# A nanobody against a Rhodospirillales DUF1311 protein

A methionine follows three consecutive aspartates in a loop of the target, a DUF1311 domain-containing protein from Rhodospirillales. This greasy side chain in acidic surroundings lies near several helical segments, and together they form the site for a 119-residue nanobody. Everything here, from structures to binding outcomes, comes from prediction, with nothing measured.

Target sequence: MFRSLAILSTFALLLATPAFAQDAQPSFDCAKASTTLEHAICSDDILSGIDADLAAIYTEALAQAADPETLRAEQRDWASQRSAACGIVPGADDDMVEISSAAHTCLIELYTARMANLAEASPVAGEVPDPARLLTGLWQLSDLIEAQDPALTGSGQKGRLIRLDRHSLSTLGGAGCAGPTLQPLAEARARPLDAEEAALIAKADAAQANSVEGVAGFCLGRLFALYLPGADGSLLVADASATYRLTRLSSGTP

Starting nanobody: QVKLEESGGGLVQAGRSLRLSCAASEHFSSIYAMGWFRQAPGKERESVAVIKVSSGKTSYADSVKGRFTISRDNAKKTLYLQMNSLKPEDTAVYYCAAKYRSNVYTLSWGQGTQVTVSS

A model of the two together, with the target as the first chain:
Amino acid sequence: MFRSLAILSTFALLLATPAFAQDAQPSFDCAKASTTLEHAICSDDILSGIDADLAAIYTEALAQAADPETLRAEQRDWASQRSAACGIVPGADDDMVEISSAAHTCLIELYTARMANLAEASPVAGEVPDPARLLTGLWQLSDLIEAQDPALTGSGQKGRLIRLDRHSLSTLGGAGCAGPTLQPLAEARARPLDAEEAALIAKADAAQANSVEGVAGFCLGRLFALYLPGADGSLLVADASATYRLTRLSSGTP
Amino acid sequence: QVKLEESGGGLVQAGRSLRLSCAASEHFSSIYAMGWFRQAPGKERESVAVIKVSSGKTSYADSVKGRFTISRDNAKKTLYLQMNSLKPEDTAVYYCAAKYRSNVYTLSWGQGTQVTVSS
Repeated sequence: MFRSLAILSTFALLLATPAFAQDAQPSFDCAKASTTLEHAICSDDILSGIDADLAAIYTEALAQAADPETLRAEQRDWASQRSAACGIVPGADDDMVEISSAAHTCLIELYTARMANLAEASPVAGEVPDPARLLTGLWQLSDLIEAQDPALTGSGQKGRLIRLDRHSLSTLGGAGCAGPTLQPLAEARARPLDAEEAALIAKADAAQANSVEGVAGFCLGRLFALYLPGADGSLLVADASATYRLTRLSSGTP
Repeated sequence: QVKLEESGGGLVQAGRSLRLSCAASEHFSSIYAMGWFRQAPGKERESVAVIKVSSGKTSYADSVKGRFTISRDNAKKTLYLQMNSLKPEDTAVYYCAAKYRSNVYTLSWGQGTQVTVSS
């Protein structure tokens, strides 16, 4: 939950520190990690983040469950089978442990499937959507529409995993914004904007016309990125580095 | 693309000290943990000392506890291994390694530096 705690913020930028204070924290204390699986989760920002997301979704499901004891038992069984399901052999109790790329992919799929299952078990019918929920969860880059940063125009972008965090934004090119201000798309359109900000809106509109829903992220008072839902549940993103489309793989924290 | 370069190895008499250095090409903020490993001829590579970058928590192999100290200098992007009270059994090629947060598949390794402890 608290990705921005203890940030070396924009004041630390006078010291040229990177925006790295947003380390994902999994659902357990990484100082006490002792298994290969725990070390792998702790040492990978994607795995740490989706582990925390799953824990939050599970806690919500448990609070609304008709039979919480059955749900607790199911979750324990699911958790106990992760290593065997993904072929993770117990190794040294060491922060330097490695897992195969196949095991990593398997864990992503296992977690995302479980999160989907838990969300179906506890539907929240009729609730008004929170637009900031678009900026949560695990997504996969499905289309790079336009790259302003030439470093992004190679192979390797499609299929890239991106976890969105409404408390800490990044461009596709890696420029960060800790503690952004989030506003509805309509409010961003109504603001007096400079030429660079107006160009960002124009790029989003060129890629996805007639968007009325979405979220605008602001960093230190300047438009940083736009997040526009598509008709098929995809998300169009326009930031200074690129215009691209994401497909959701998992829900984020409520 | 990430480079780790060790230095400070050499020939030393038993009971003396050496300090190994490992310069990283990137700031430590992208690194989850760093460590020193060693490999003696005909032996498997073994972990010697590890430091978790975010917390500064350290761990050591039993054979070096109390004699070796791992430390880092974030500003210089450098990892150190202070090796005191060296024994002939410490003779090995010493490797620096880093585990980056975006890569759980493999460690990044330095080229190694030879440490030879004579009796």

Residues are numbered sequentially along each chain, without an antibody numbering scheme. Every replacement is in the binder, and each mutant is built on and compared with the best design so far.

At the outset, binder Phe37, Val50, Lys99 and Leu107 gather around the target's Met96. Binder Lys52 pairs with target Asp95, while CDR3 reaches target residues 43–45 and 97–104.

## The CDR loops and the acidic patches

With Ser30→Val + Arg101→Tyr + Tyr105→Met, predicted binding drops sharply. Ser30 in CDR1 has no stable contact to lose. In CDR3, however, Arg101 forms salt bridges with the target's Asp23 and Asp45, and Tyr105 hydrogen-bonds to target His104. The mutant has no reliable docked position. Losing these polar interactions is a plausible cause, but the three effects cannot be separated.

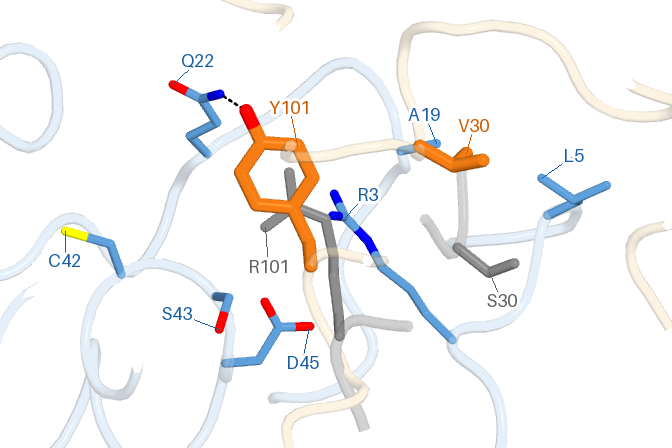
Arg101→Tyr and Ser30→Val with target residues including Gln22, Cys42, Ser43 and Asp45, showing old side chains in gray, new ones in orange and the target's in blue. Each close-up shows one of several predicted models, with close polar atoms joined by dashes; the discussion ignores those that don't recur across predictions.

The Ser30→Thr + Val50→Ile + Ser54→Leu mutant is computed to have much lower affinity, and its placement is uncertain. In CDR2, Val50 rests against the target's Met96 and Ser54 only grazes target Asp23. Isoleucine might crowd the methionine, and leucine is a poor partner for a carboxylate, but the contacts do not explain so large a loss.

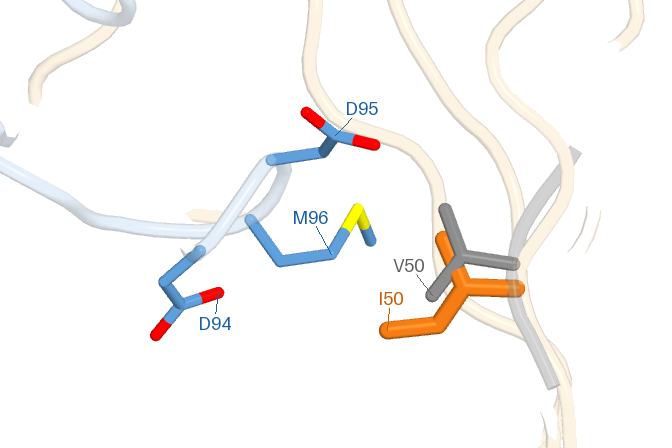
Val50→Ile beside target Asp94, Asp95 and Met96.

Given Val104→Tyr alone, the binder will likely bind far worse. This CDR3 valine lies against the target's Asp44, Ile99 and His104 and shares a backbone hydrogen bond with Ile99. With tyrosine, no convincing complex emerges, suggesting that the loop in this design does not readily accommodate the larger ring.

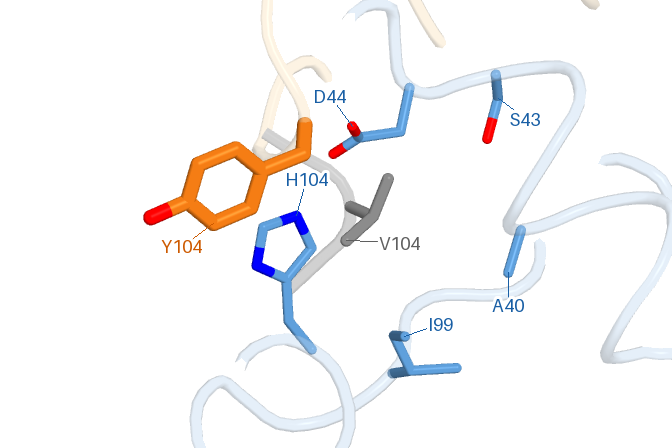
Val104→Tyr among target Ser43, Asp44, Ile99 and His104.

Tyr32→Lys + Ala33→Ser + Arg101→Ile sends modelled binding steeply down and leaves the docking unresolved. Tyr32 in CDR1 spans the target's Cys42, Ser43 and Asp95, while Ala33 brushes Asp95 and Met96. Lysine lacks the ring's broad surface, and isoleucine cannot make Arg101's salt bridges, so either could contribute. The starting nanobody remains the best design so far.

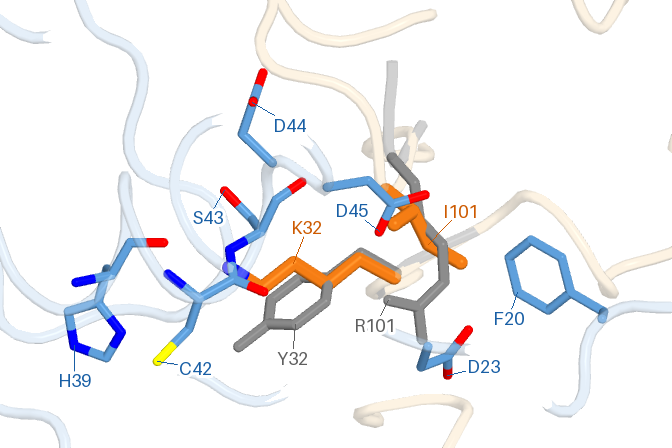
Tyr32→Lys and Arg101→Ile, overlaid on the earlier design's pose, near target Asp23, Cys42, Ser43 and Asp45.

## Around the target's Met96 and Asp95

Val50→His + Lys52→Arg + Val104→Tyr is predicted to enhance affinity. His50 maintains the contact with the target's Met96. Arg52 keeps lysine's salt bridge to target Asp95 and its hydrogen bond to the Cys30 backbone, and it adds packing on Asp95 and a bond to the backbone of target Ala33. A guanidinium group is well suited to serving several acceptors at once. Tyr104 gives up target Ile99 and lies against Asp44, Ile46 and His104.

Elsewhere, binder Tyr32 gains a hydrogen bond and packing with target His39, and binder Ala33 settles against Asp95, although Lys99 leaves Met96. Since Tyr104 fared badly alone, its effect appears to depend on one or both CDR2 replacements. All three are carried forward.

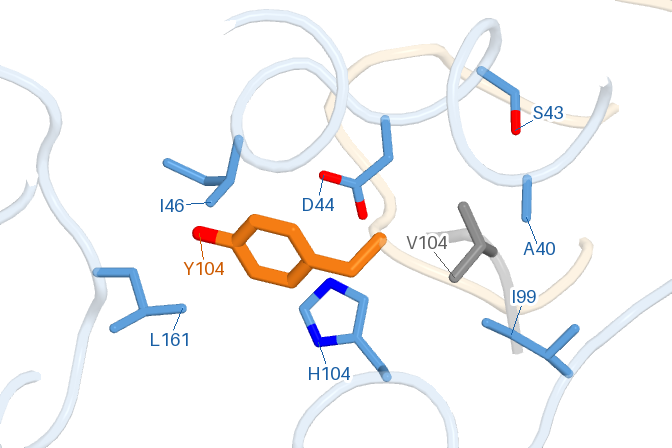
Val104→Tyr with target Asp44, Ile46, Ile99 and His104.

If the binder receives Ala97→Ile + Arg101→Lys + Tyr105→Asp, all in CDR3, it is expected to bind worse. Ile97 packs against the target's Met96, which alanine hardly reaches, but binder Phe37 and Leu107 lose that contact. Lys101 touches target Ser43 and, despite its charge, reproduces neither of arginine's salt bridges. Asp105 abandons tyrosine's contacts with target Ile99, Ser101 and His104 and puts a negative charge near Asp44. Repulsion and lost pairing probably outweigh the new packing.

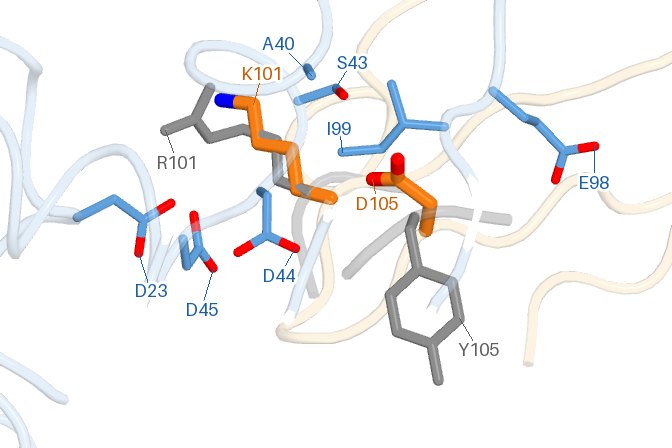
Tyr105→Asp and Arg101→Lys near target Asp23, Asp44, Asp45 and Ile99.

With Ala98→Val, binding falls in the model. Both side chains, at the base of CDR3, make only glancing contact with the target's Met96. The losses are remote: Tyr32 stops packing on target His39, and Arg52 loses its bond to target Ala33 and its packing on Asp95. The branched side chain may nudge the neighbouring loops.

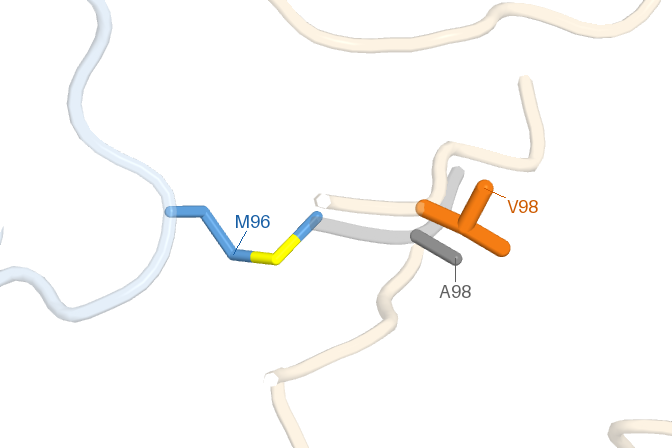
Ala98→Val next to target Met96.

## CDR1 and CDR3 along the target's helices

The Tyr32→Phe + Tyr100→Pro + Arg101→Gly mutant has a far lower predicted affinity and no dependable binding orientation. Phenylalanine lacks the hydroxyl that Tyr32 can offer the target's His39, and glycine removes the side chain that pairs with target Asp23 and Asp45. Tyr100 only skims target Ser43, though proline there could alter the shape of CDR3. No one replacement can be blamed.

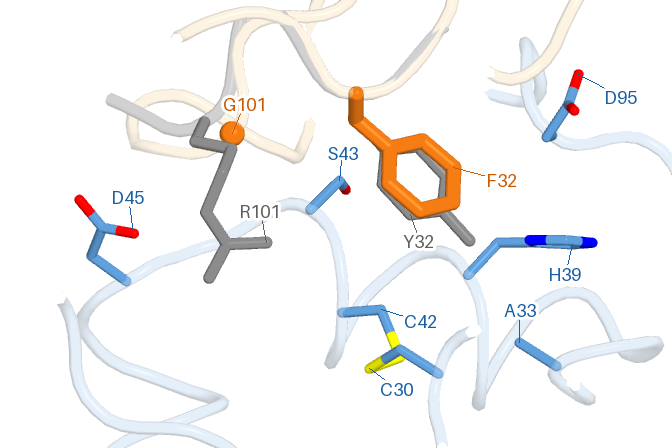
Tyr32→Phe and Arg101→Gly, superimposed on the earlier design's pose, with target His39, Cys42, Asp45 and Asp95.

With Ala33→Pro + Ser102→Phe + Tyr104→Val, the binder will likely bind much more weakly, and it finds no settled position. Proline constrains the CDR1 backbone where alanine meets the target's Asp95. Phenylalanine brings a large nonpolar ring to a position bordering target Asp45, and valine shortens the side chain that covers Ile46. Valine is tolerated in the starting design, so its return need not be the cause.

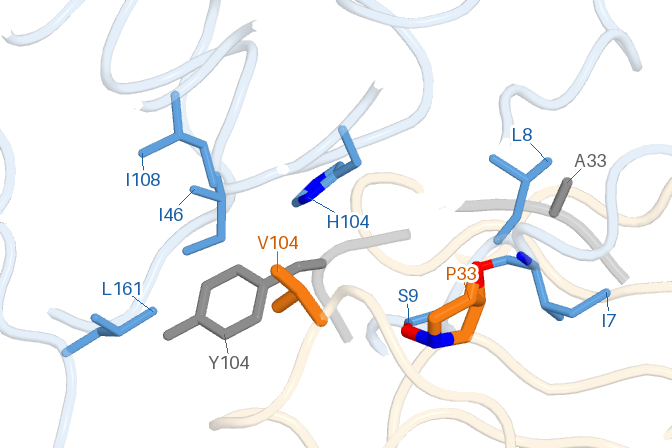
Tyr104→Val and Ala33→Pro, with target residues including Ile46, His104, Ile108 and Leu161.

Tyr32→Ser + Ala33→Gly + Tyr100→Phe lowers computed binding greatly, again without a trustworthy complex. Serine is too short to span the target's His39, Cys42, Ser43 and Asp95 as Tyr32 does, and glycine removes the methyl group resting on Asp95. Position 100 loses only a hydroxyl. The stripped CDR1 surface is the likelier explanation, though it is not tested separately.

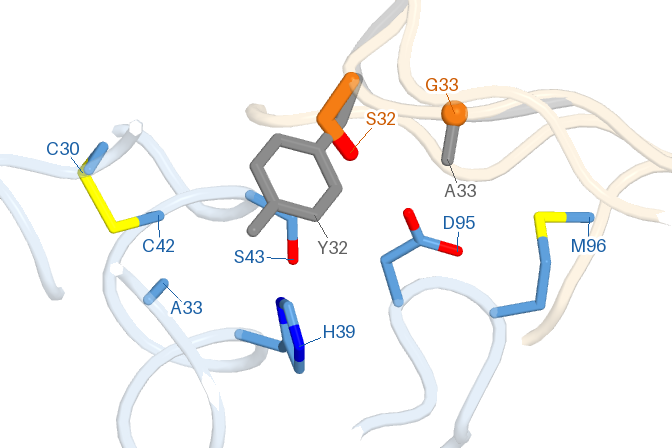
Tyr32→Ser and Ala33→Gly, placed on the earlier design's pose, near target His39, Cys42, Ser43 and Asp95.

Asn103→Met is an affinity-reducing replacement in the prediction. The CDR3 asparagine has no persistent partner, whereas methionine reaches the target's Ile46, a reasonable hydrophobic match. But Tyr32 loses its packing on target His39, and Arg52 its bond to target Ala33. In this design, the new contact seems to come at the expense of the fit elsewhere.

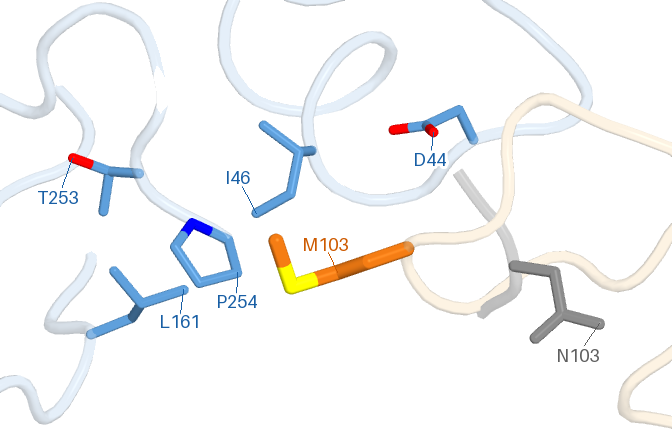
Asn103→Met near target Asp44, Ile46 and Leu161.

## CDR2 at the target's Cys30, and the middle of CDR3

Given Arg52→Tyr, the binder is expected to bind far worse. Tyrosine still hydrogen-bonds to the backbone of the target's Cys30 and packs on Cys30 and Ala31. It loses the bond to target Ala33 and all contact with Asp95. Both lysine and arginine form that salt bridge, so this single replacement argues for a positive charge here.

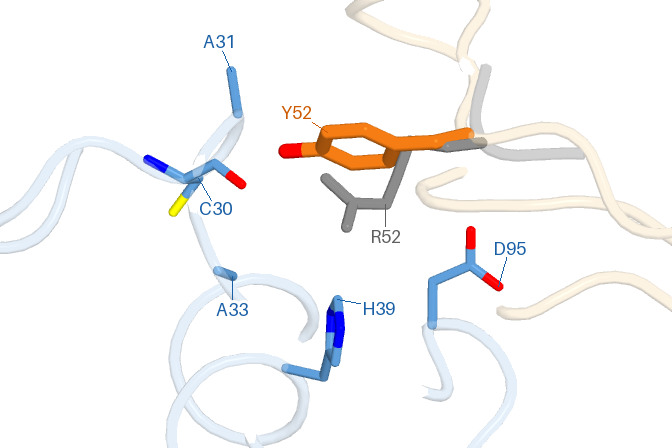
Arg52→Tyr among target Cys30, Ala31, Ala33 and Asp95.

With Ser55→Thr + Asn103→Met + Tyr105→Pro, predicted binding rises. Thr55 in CDR2 packs on the target's Ala31, where serine has no lasting contact. Met103 again meets target Ile46 and now also bonds through its backbone to His104. Pro105 trades tyrosine's contacts with target Ile99, Ser101 and His104 for packing on Ser43 and Asp44.

Binder Ser102 gains backbone-to-backbone hydrogen bonds with target Ser43 and Asp45, and Lys99 returns to Met96. Proline may hold CDR3 in a shape that suits Met103, which is unfavorable alone, but Thr55 could also contribute. This mutant becomes the best design so far.

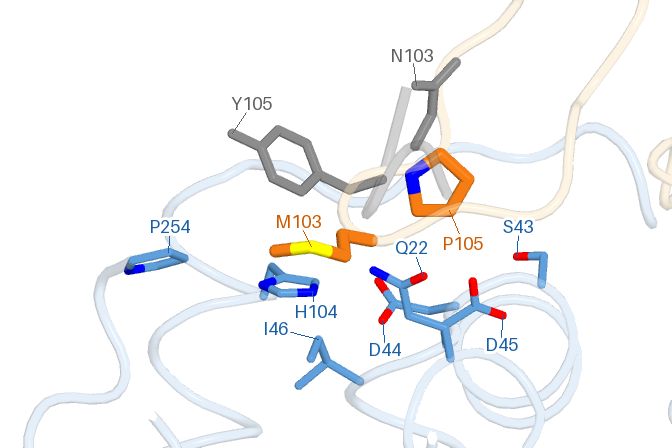
Tyr105→Pro and Asn103→Met with target Ser43, Asp44, Ile46 and His104.

Tyr100→Pro, on its own, enhances modelled affinity and is kept. Like tyrosine, proline scarcely touches the target's Ser43. Arg101 loses a hydrogen bond to the backbone of target Cys42, and Met103 loses its bond to His104, so the contacts do not account for the gain. A stiffer CDR3 is one possibility. The earlier loss with Pro100 may reflect its accompanying replacements or the different surrounding loop.

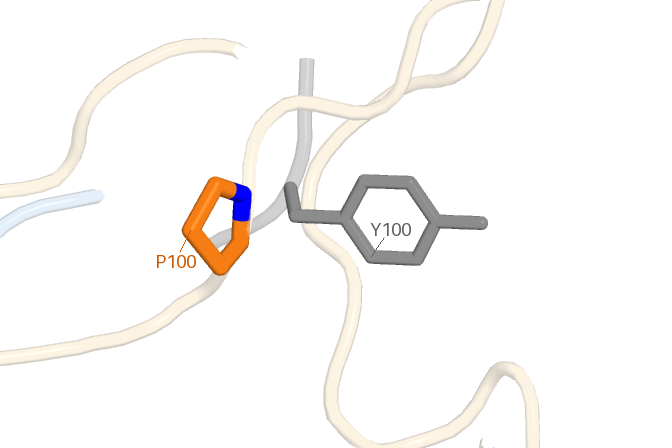
Tyr100→Pro, with no target residue close enough to be drawn.

## The whole interface

The best design overall carries Val50→His + Lys52→Arg + Ser55→Thr + Tyr100→Pro + Asn103→Met + Tyr104 in place of valine + Tyr105→Pro. It is predicted to bind far better than the starting nanobody, with a confidently modelled interface.

Final nanobody: QVKLEESGGGLVQAGRSLRLSCAASEHFSSIYAMGWFRQAPGKERESVAHIRVSTGKTSYADSVKGRFTISRDNAKKTLYLQMNSLKPEDTAVYYCAAKPRSMYPTLSWGQGTQVTVSS

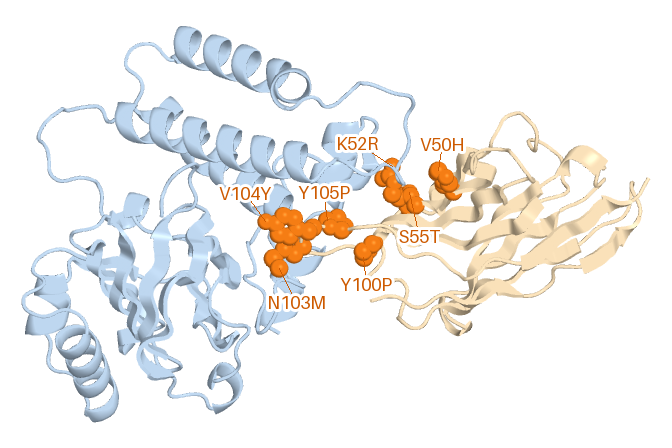
The whole final complex, with the target pale blue, the binder pale orange and side chains that differ from the start as orange spheres.

The predictions favor enclosing the target's Met96 with binder Ala33, Phe37, His50, Lys99 and Leu107, and giving the aspartates beside it polar partners. His50 hydrogen-bonds to Asp94, while Lys57 and Arg52 form salt bridges with Asp93 and Asp95. Position 52 has the clearest preference, for a long, positive side chain. At position 32, the favored design keeps a tyrosine that both packs on and hydrogen-bonds to target His39.

In CDR3, the predictions favor prolines at 100 and 105, with the Ser102 backbone bonded to target Ser43 and Asp45. Large nonpolar or aromatic side chains complete the fit: Met103 against target Phe20, Ile46 and Leu161, and Tyr104 against Ile46 and His104. Both help only as part of combinations, and each lowers predicted binding when introduced alone.

The predictions disfavor removing the charge at 52, enlarging Ala98 to valine and, less certainly, placing an acid near target Asp44. Every mutant that replaces binder Tyr32, Ala33 or Arg101 also fares worse. Those positions are never changed singly, and Arg101 is not among the final design's main contacts, so keeping them is a precaution.